Scientist: The target is a YlbF family regulator from a Clostridiales bacterium.

Target sequence: MEIMQAAEQLGRAIKESELYRRFESAKSAYENDQTLMGYLGEYQADKKTLERAGQMEEVDTHLVDTLNERIDELYKLVTENPVYIEYVGAQEAVNRLMEEVNIKITHTITGRMPCSHGCADCASCHHEHE

Starting antibody Fv, numbered sequentially along each chain: VH: EVQLVESGGGLVQPGGSLRLSCAASGFFFNSLSTHWVRQAPGKGLEWVASIDLEDGETSYADSVKGRFTISADTSKNTAYLQMNSLRAEDTAVYYCARERQDYDPLLPAFKYWGQGTLVTVSS VL: DIQMTQSPSSLSASVGDRVTITCRASQSIGYALAWYQQKPGKAPKLLIYSATRLQSGVPSRFSGSRSGTDFTLTISSLQPEDFATYYCQQVDLYPYTFGQGTKVEIK

This is the structural model for those sequences.
Amino acid sequence: MEIMQAAEQLGRAIKESELYRRFESAKSAYENDQTLMGYLGEYQADKKTLERAGQMEEVDTHLVDTLNERIDELYKLVTENPVYIEYVGAQEAVNRLMEEVNIKITHTITGRMPCSHGCADCASCHHEHE
Amino acid sequence: EVQLVESGGGLVQPGGSLRLSCAASGFFFNSLSTHWVRQAPGKGLEWVASIDLEDGETSYADSVKGRFTISADTSKNTAYLQMNSLRAEDTAVYYCARERQDYDPLLPAFKYWGQGTLVTVSS
Amino acid sequence: DIQMTQSPSSLSASVGDRVTITCRASQSIGYALAWYQQKPGKAPKLLIYSATRLQSGVPSRFSGSRSGTDFTLTISSLQPEDFATYYCQQVDLYPYTFGQGTKVEIK
């Protein structure tokens, strides 16, 4: 089997997986949630306004405090939203699959398990199931 | 997984130039920012520069602004740091880092790091 | 620029101890803070993101918390592999400044 042909077959298998289909569904729900997109837009705008306010010769401390309170509220509104939570969770699941795929490829080439920076301690990344 | 490999470090005289490379490998679903972070011998971490891989926006620490240029070639999955007018205080291990692939548009974090490349600026 | 004041600069502790490291931001950064562990000769490793969220693969003895502009990294029961230098980093606004670091040493 040609290397590029095998890579294409792997890509198709990933695309057809339940994990990737979950990600596509979650991404669509996230991108089409107008309330959530509104909060994200306001968050970014408030961060920019806060940056400008902090650069003024006379800092309006009431404005700064108000912006910070709103930014904190928006952060909570976004990060506690079920659509956002599912999107992040689905991305994490696909990322873990991709890490496992890379580990499998490396092991097949070299005969050993890679010790990645994603592991909390390289000493704890055991090859017990070789 | 994402792996980052820096190269291009070495010994250079003050006023000289070096170009660092950060080659990324592994599967990516998002184009995210790439960052350079340096650490002088026995010292702490210092953020140096960032480039947003989607729109090419760059940011620099005041200590390097005007002397260093960050760039990227997305077709090669590689970022670069062009360092000009080097000074003794630029001596450090230079790390490249990339953000988590998990989407969080509010809060980046540097999940992926290279092994570092040493730059020594000395007469 | 946002300054991150990290304390203590070093501490000595024994295996099994509860260790607390703090960072204070010079202005509000919300939850835009990360904690890293670095061992000599190695790249930093992400422990905590978004101030309180444990990175995948990091042991649950690590935790992060926020109170206003004060941030805390806690190691509930120190293990031999936890002797390292720890850094906080604000990721709210460029420049993405680090704290000065905290070296955790064997007592």

Colleague: All structures and binding outcomes here are computational predictions, and none has been measured.

Scientist: With H: and L: marking the antibody's heavy and light chains, and target residues unprefixed, what does L:L93->F in CDR-L3 do?

Colleague: It is expected to enhance affinity, and this variant becomes the incumbent, the design that further substitutions build on. Leucine only grazes E51, whereas phenylalanine rests against both K47 and E51. The broad ring probably covers the hydrocarbon portions of these charged side chains.

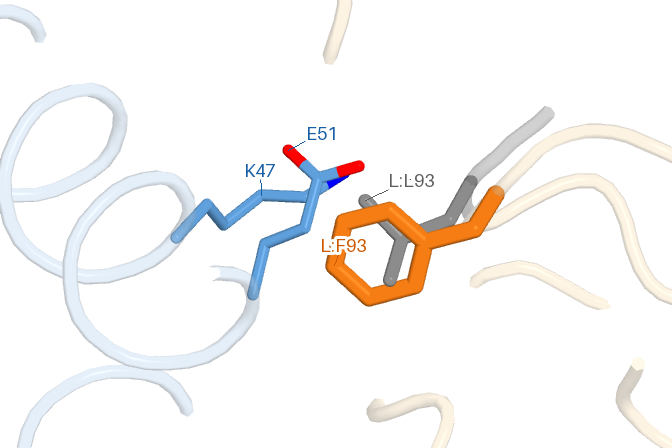
L:L93->F beside K47 and E51, with the old side chain gray, the new one orange and target residues blue. These views use one predicted model apiece and draw its polar contacts as dashes; the text counts only contacts that most of the models share.

Scientist: What about combining H:F29->L in CDR-H1, H:P105->L in CDR-H3 and L:Y49->H in the framework?

Colleague: The combination is predicted to be neutral, so the incumbent stays. H:L29 keeps V94 but loses the ring's contacts with Y20 and F23. H:L105 reaches L40, while neighboring H:L106 loses L40, Y43 and V78. Neither residue at L:49 holds a steady contact. The individual effects cannot be separated.

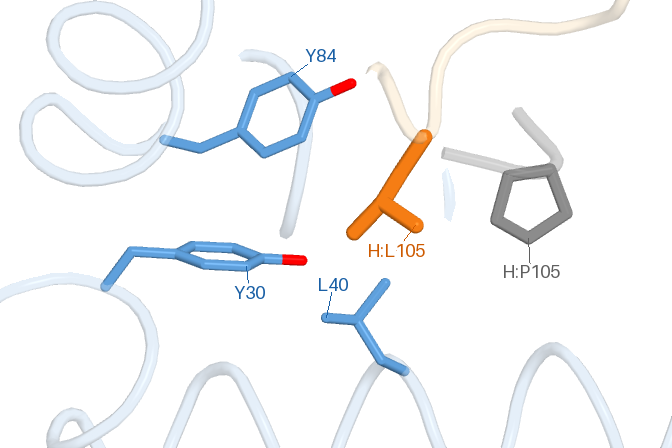
H:P105->L with Y30, L40 and Y84, the old binder laid onto the new pose.

Scientist: And H:P105->D on its own?

Colleague: Predicted affinity falls, and proline stays. Proline brushes Q44, but aspartate finds no stable partner. Some contacts form elsewhere, while L:F93 loses K47 and L:R53 loses its packing against T79. An unpaired charge near the interface may be costly, since it gives up water without compensation.

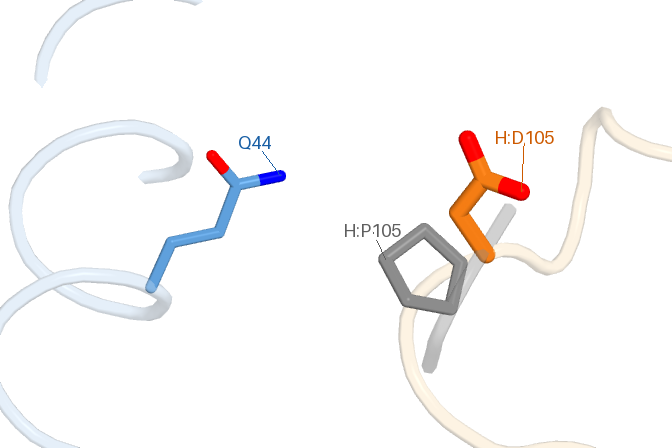
H:P105->D shown with target residue Q44.

Scientist: How does L:G30->H in CDR-L1 fare?

Colleague: It is predicted to strengthen binding greatly and is carried forward. Glycine, having no side chain, hardly reaches D72. Histidine hydrogen-bonds to N68 and lies against N68 and I71, while L:Y31 gains contact with D72. The polar ring seems to fill unused space beside a helix that offers both a hydrogen-bond partner and a hydrophobic surface.

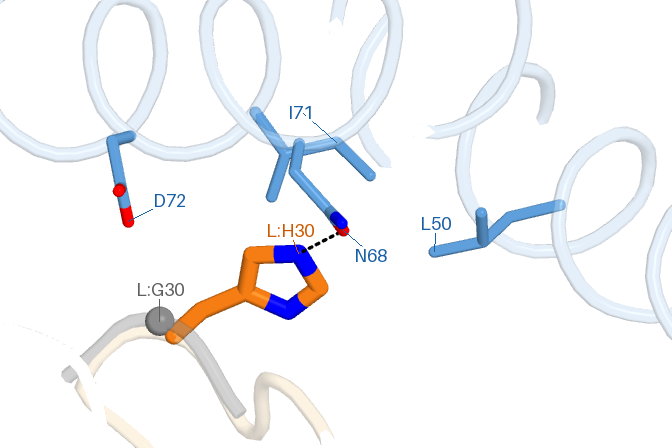
L:G30->H among L50, N68, I71 and D72.

Scientist: What happens with H:L107->Q in CDR-H3?

Colleague: Predicted affinity is about unchanged, so leucine remains. Glutamine preserves the packing against Y75 and adds a hydrogen bond to Y43. That bond may only repay the cost of taking an amide out of water.

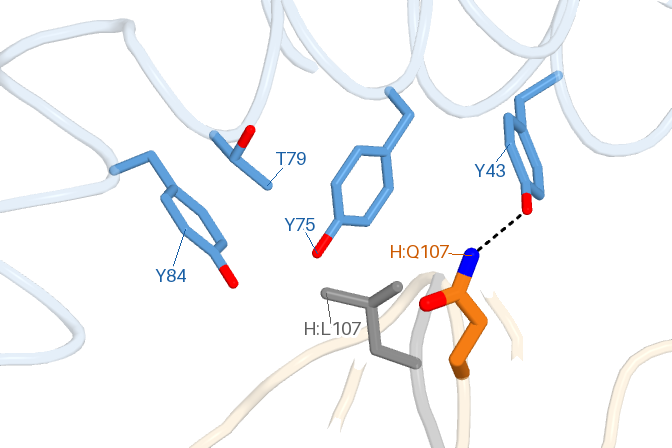
H:L107->Q with Y43, Y75, T79 and Y84.

Scientist: And L:D92->N in CDR-L3?

Colleague: This is expected to reduce affinity and is not kept. Aspartate makes a salt bridge and a backbone hydrogen bond with K47. Asparagine retains the backbone bond but replaces the salt bridge with an ordinary hydrogen bond, and L:Y31 loses D72. Because the side chains are so similar in shape, the negative charge is probably what matters.

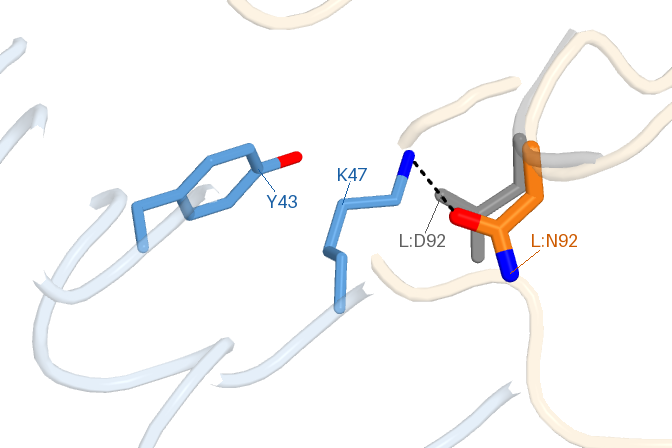
L:D92->N beside Y43 and K47.

Scientist: What does H:D102->S in CDR-H3 do?

Colleague: It is predicted to be neutral, leaving the incumbent in place. Aspartate lies against Q91 and makes a backbone hydrogen bond to it, but sits near the similarly charged E92. Serine removes that repulsion yet only skims Q91, so the gain and loss may cancel.

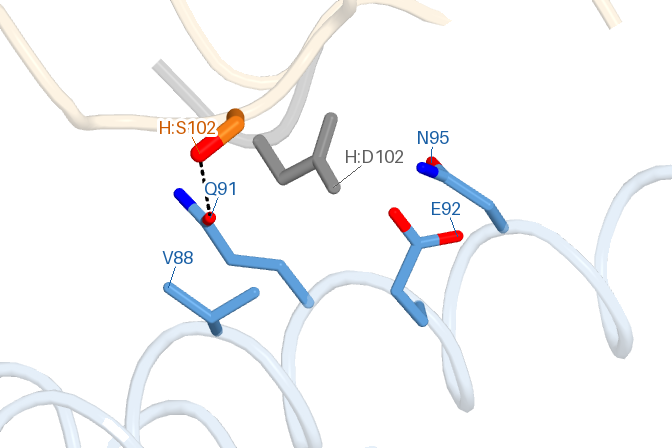
H:D102->S with V88, Q91, E92 and N95.

Scientist: Back in CDR-L3, what about L:F93->I?

Colleague: It is predicted to weaken binding, so phenylalanine stays. In the incumbent the ring spans K47, L50 and E51, while isoleucine reaches only E51. Together with the original leucine, this suggests that the patch needs the ring's reach and flat face as well as hydrophobicity.

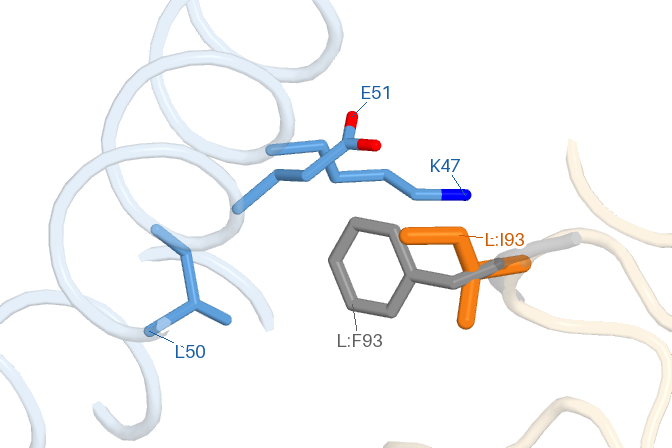
L:F93->I beside K47, L50 and E51.

Scientist: Suppose H:L106->I in CDR-H3, L:A32->N in CDR-L1 and L:Q55->E in CDR-L2 come together?

Colleague: Predicted affinity rises, and all three enter the incumbent. The pose shifts, with H:I106 keeping Y43 and V78 and exchanging L40 for Y75 and Y84. L:N32 hydrogen-bonds to Y43, where alanine had no lasting contact. Position L:55 has no steady partner before or after. Isoleucine's fit among the tyrosines and the new hydrogen bond are both plausible contributors, but no variant isolates any of these substitutions.

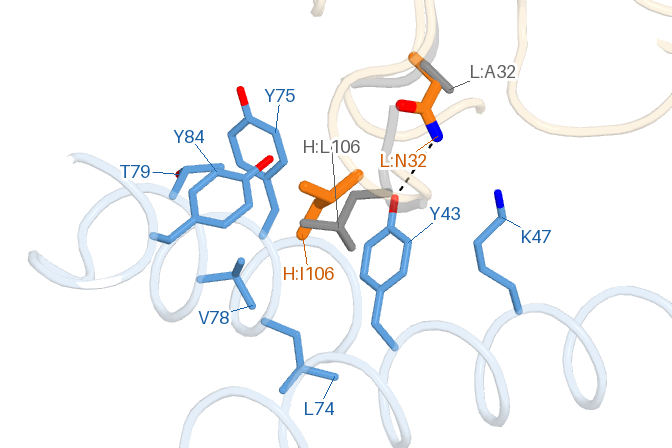
H:L106->I and L:A32->N among target residues including Y43, Y75, V78 and Y84.

Scientist: What of H:Q101->D in CDR-H3 together with L:H30->N and L:D92->N?

Colleague: That variant is predicted to be deleterious and is set aside. H:D101 gives up glutamine's packing against V88 and Q91 and its hydrogen bond to Q91. L:N30 still meets I71 and hydrogen-bonds to D72 and the backbone of N68. The pose moves, and both the K47 salt bridge and the bond from L:N32 to Y43 disappear. L:D92->N is already unfavorable alone, so the other two need not be to blame.

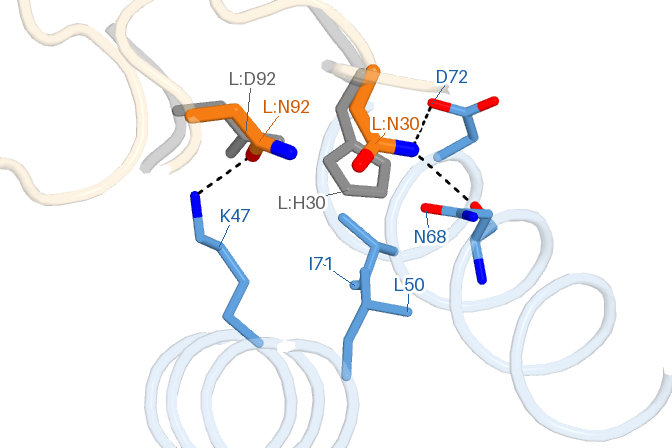
L:H30->N and L:D92->N with K47, L50, N68, I71 and D72.

Scientist: How about L:S28->N in CDR-L1?

Colleague: Expected affinity holds level, and serine is retained. Asparagine settles against N68, which serine only brushes, but L:Y31 loses its contact with D72. This looks like an even exchange within the loop.

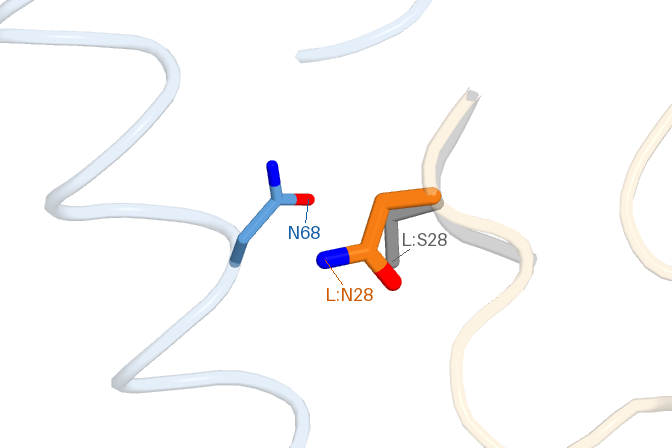
L:S28->N beside target residue N68.

Scientist: And H:G26->L in CDR-H1, with H:Q101->P and H:P105->N in CDR-H3?

Colleague: Together they are predicted to be neutral, and none is kept. H:L26 rests against N102, which glycine hardly reaches, while H:P101 loses the hydrogen bond to Q91 and H:N105 only grazes Y43 and Q44. In the shifted pose, H:D104 hydrogen-bonds to Y30 instead of Y84, and L:N32 loses Y43. The contacts seem to be redistributed without net benefit.

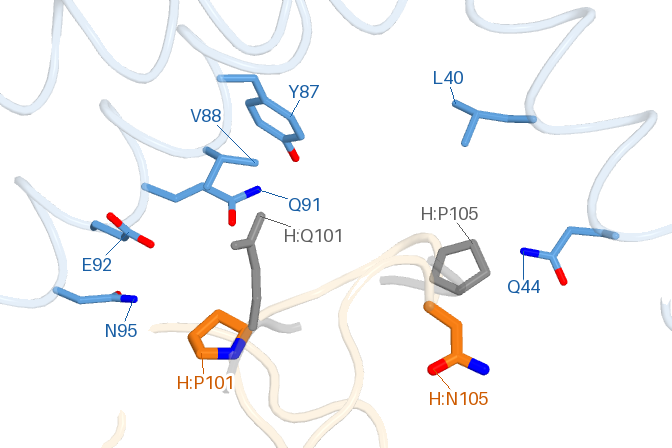
H:Q101->P and H:P105->N with target residues including Q44, V88, Q91 and N95.

Scientist: What does L:H30->F in CDR-L1 give?

Colleague: Predicted affinity falls sharply, so histidine stays. Phenylalanine contacts L50, N68 and I71, but its ring cannot make histidine's hydrogen bond to N68. The pose also shifts, parting H:I106 from Y84 and H:L107 from Y75. The larger, nonpolar ring may both leave N68 unsatisfied and unsettle the heavy chain's packing.

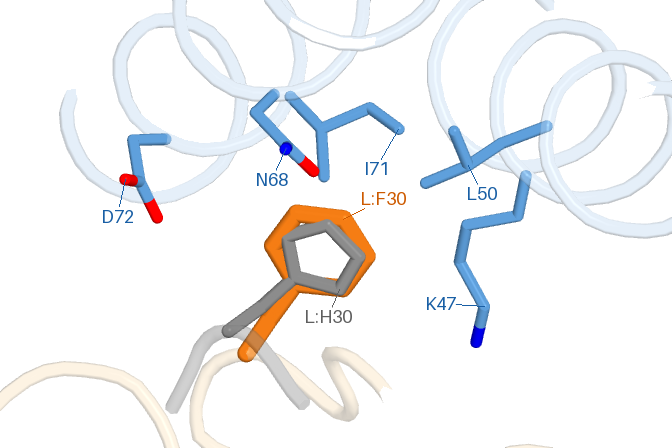
L:H30->F among K47, L50, N68, I71 and D72.

Scientist: And H:P105->Q in CDR-H3?

Colleague: Little change in affinity is expected, and the incumbent stands. The pose shifts, and glutamine only skims Q44, against which proline now rests. That contact appears dispensable. Tolerance of an uncharged polar residue also fits the idea that aspartate's problem here is its charge.

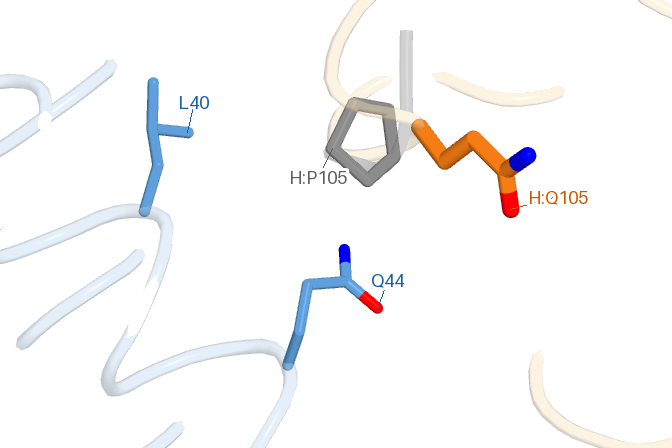
H:P105->Q beside L40 and Q44.

Scientist: Which design is best overall?

Colleague: The one carrying L:L93->F, L:G30->H, H:L106->I, L:A32->N and L:Q55->E. It is predicted to bind far more strongly than the starting antibody, and its interface is modelled with confidence.

Final sequence: VH: EVQLVESGGGLVQPGGSLRLSCAASGFFFNSLSTHWVRQAPGKGLEWVASIDLEDGETSYADSVKGRFTISADTSKNTAYLQMNSLRAEDTAVYYCARERQDYDPILPAFKYWGQGTLVTVSS VL: DIQMTQSPSSLSASVGDRVTITCRASQSIHYNLAWYQQKPGKAPKLLIYSATRLESGVPSRFSGSRSGTDFTLTISSLQPEDFATYYCQQVDFYPYTFGQGTKVEIK

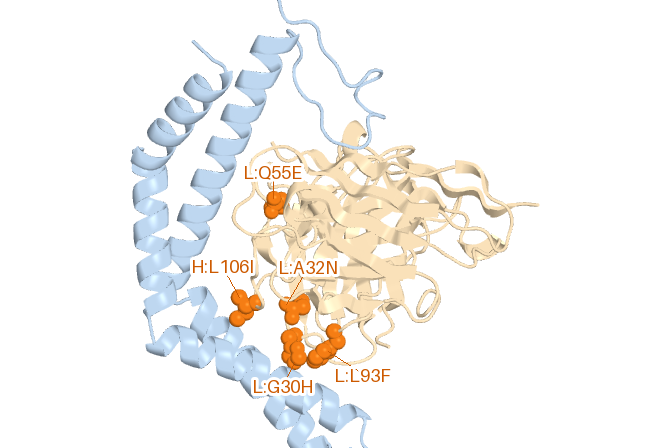
The whole final complex, with the target pale blue, the binder pale orange and side chains that differ from the start as orange spheres.

Scientist: So what does this target want from a binder?

Colleague: The predictions favor a side chain at L:30 that both hydrogen-bonds to N68 and covers I71, as histidine does. They also favor a negative charge at L:92 for K47, next to an aromatic ring at L:93 across K47, L50 and E51. Around Y43, Y75, V78 and Y84, they favor hydrophobic H:I106 with hydrogen-bonding L:N32, though these are supported only as a set with L:E55.

The modelled interface also includes H:F27 against M98, H:F29 against Y20, F23 and V94, and salt bridges from H:R100 to E92 and L:R66 to D72, none of them tested alone. Positions H:102, H:105, H:107 and L:28 accept the uncharged polar replacements tried, without predicted gain.

The predictions argue against glycine or phenylalanine at L:30, neutralizing L:D92, leucine or isoleucine at L:93, and aspartate at H:105. An added contact does not by itself raise predicted affinity, so each needs weighing against what the rest of the interface gives up.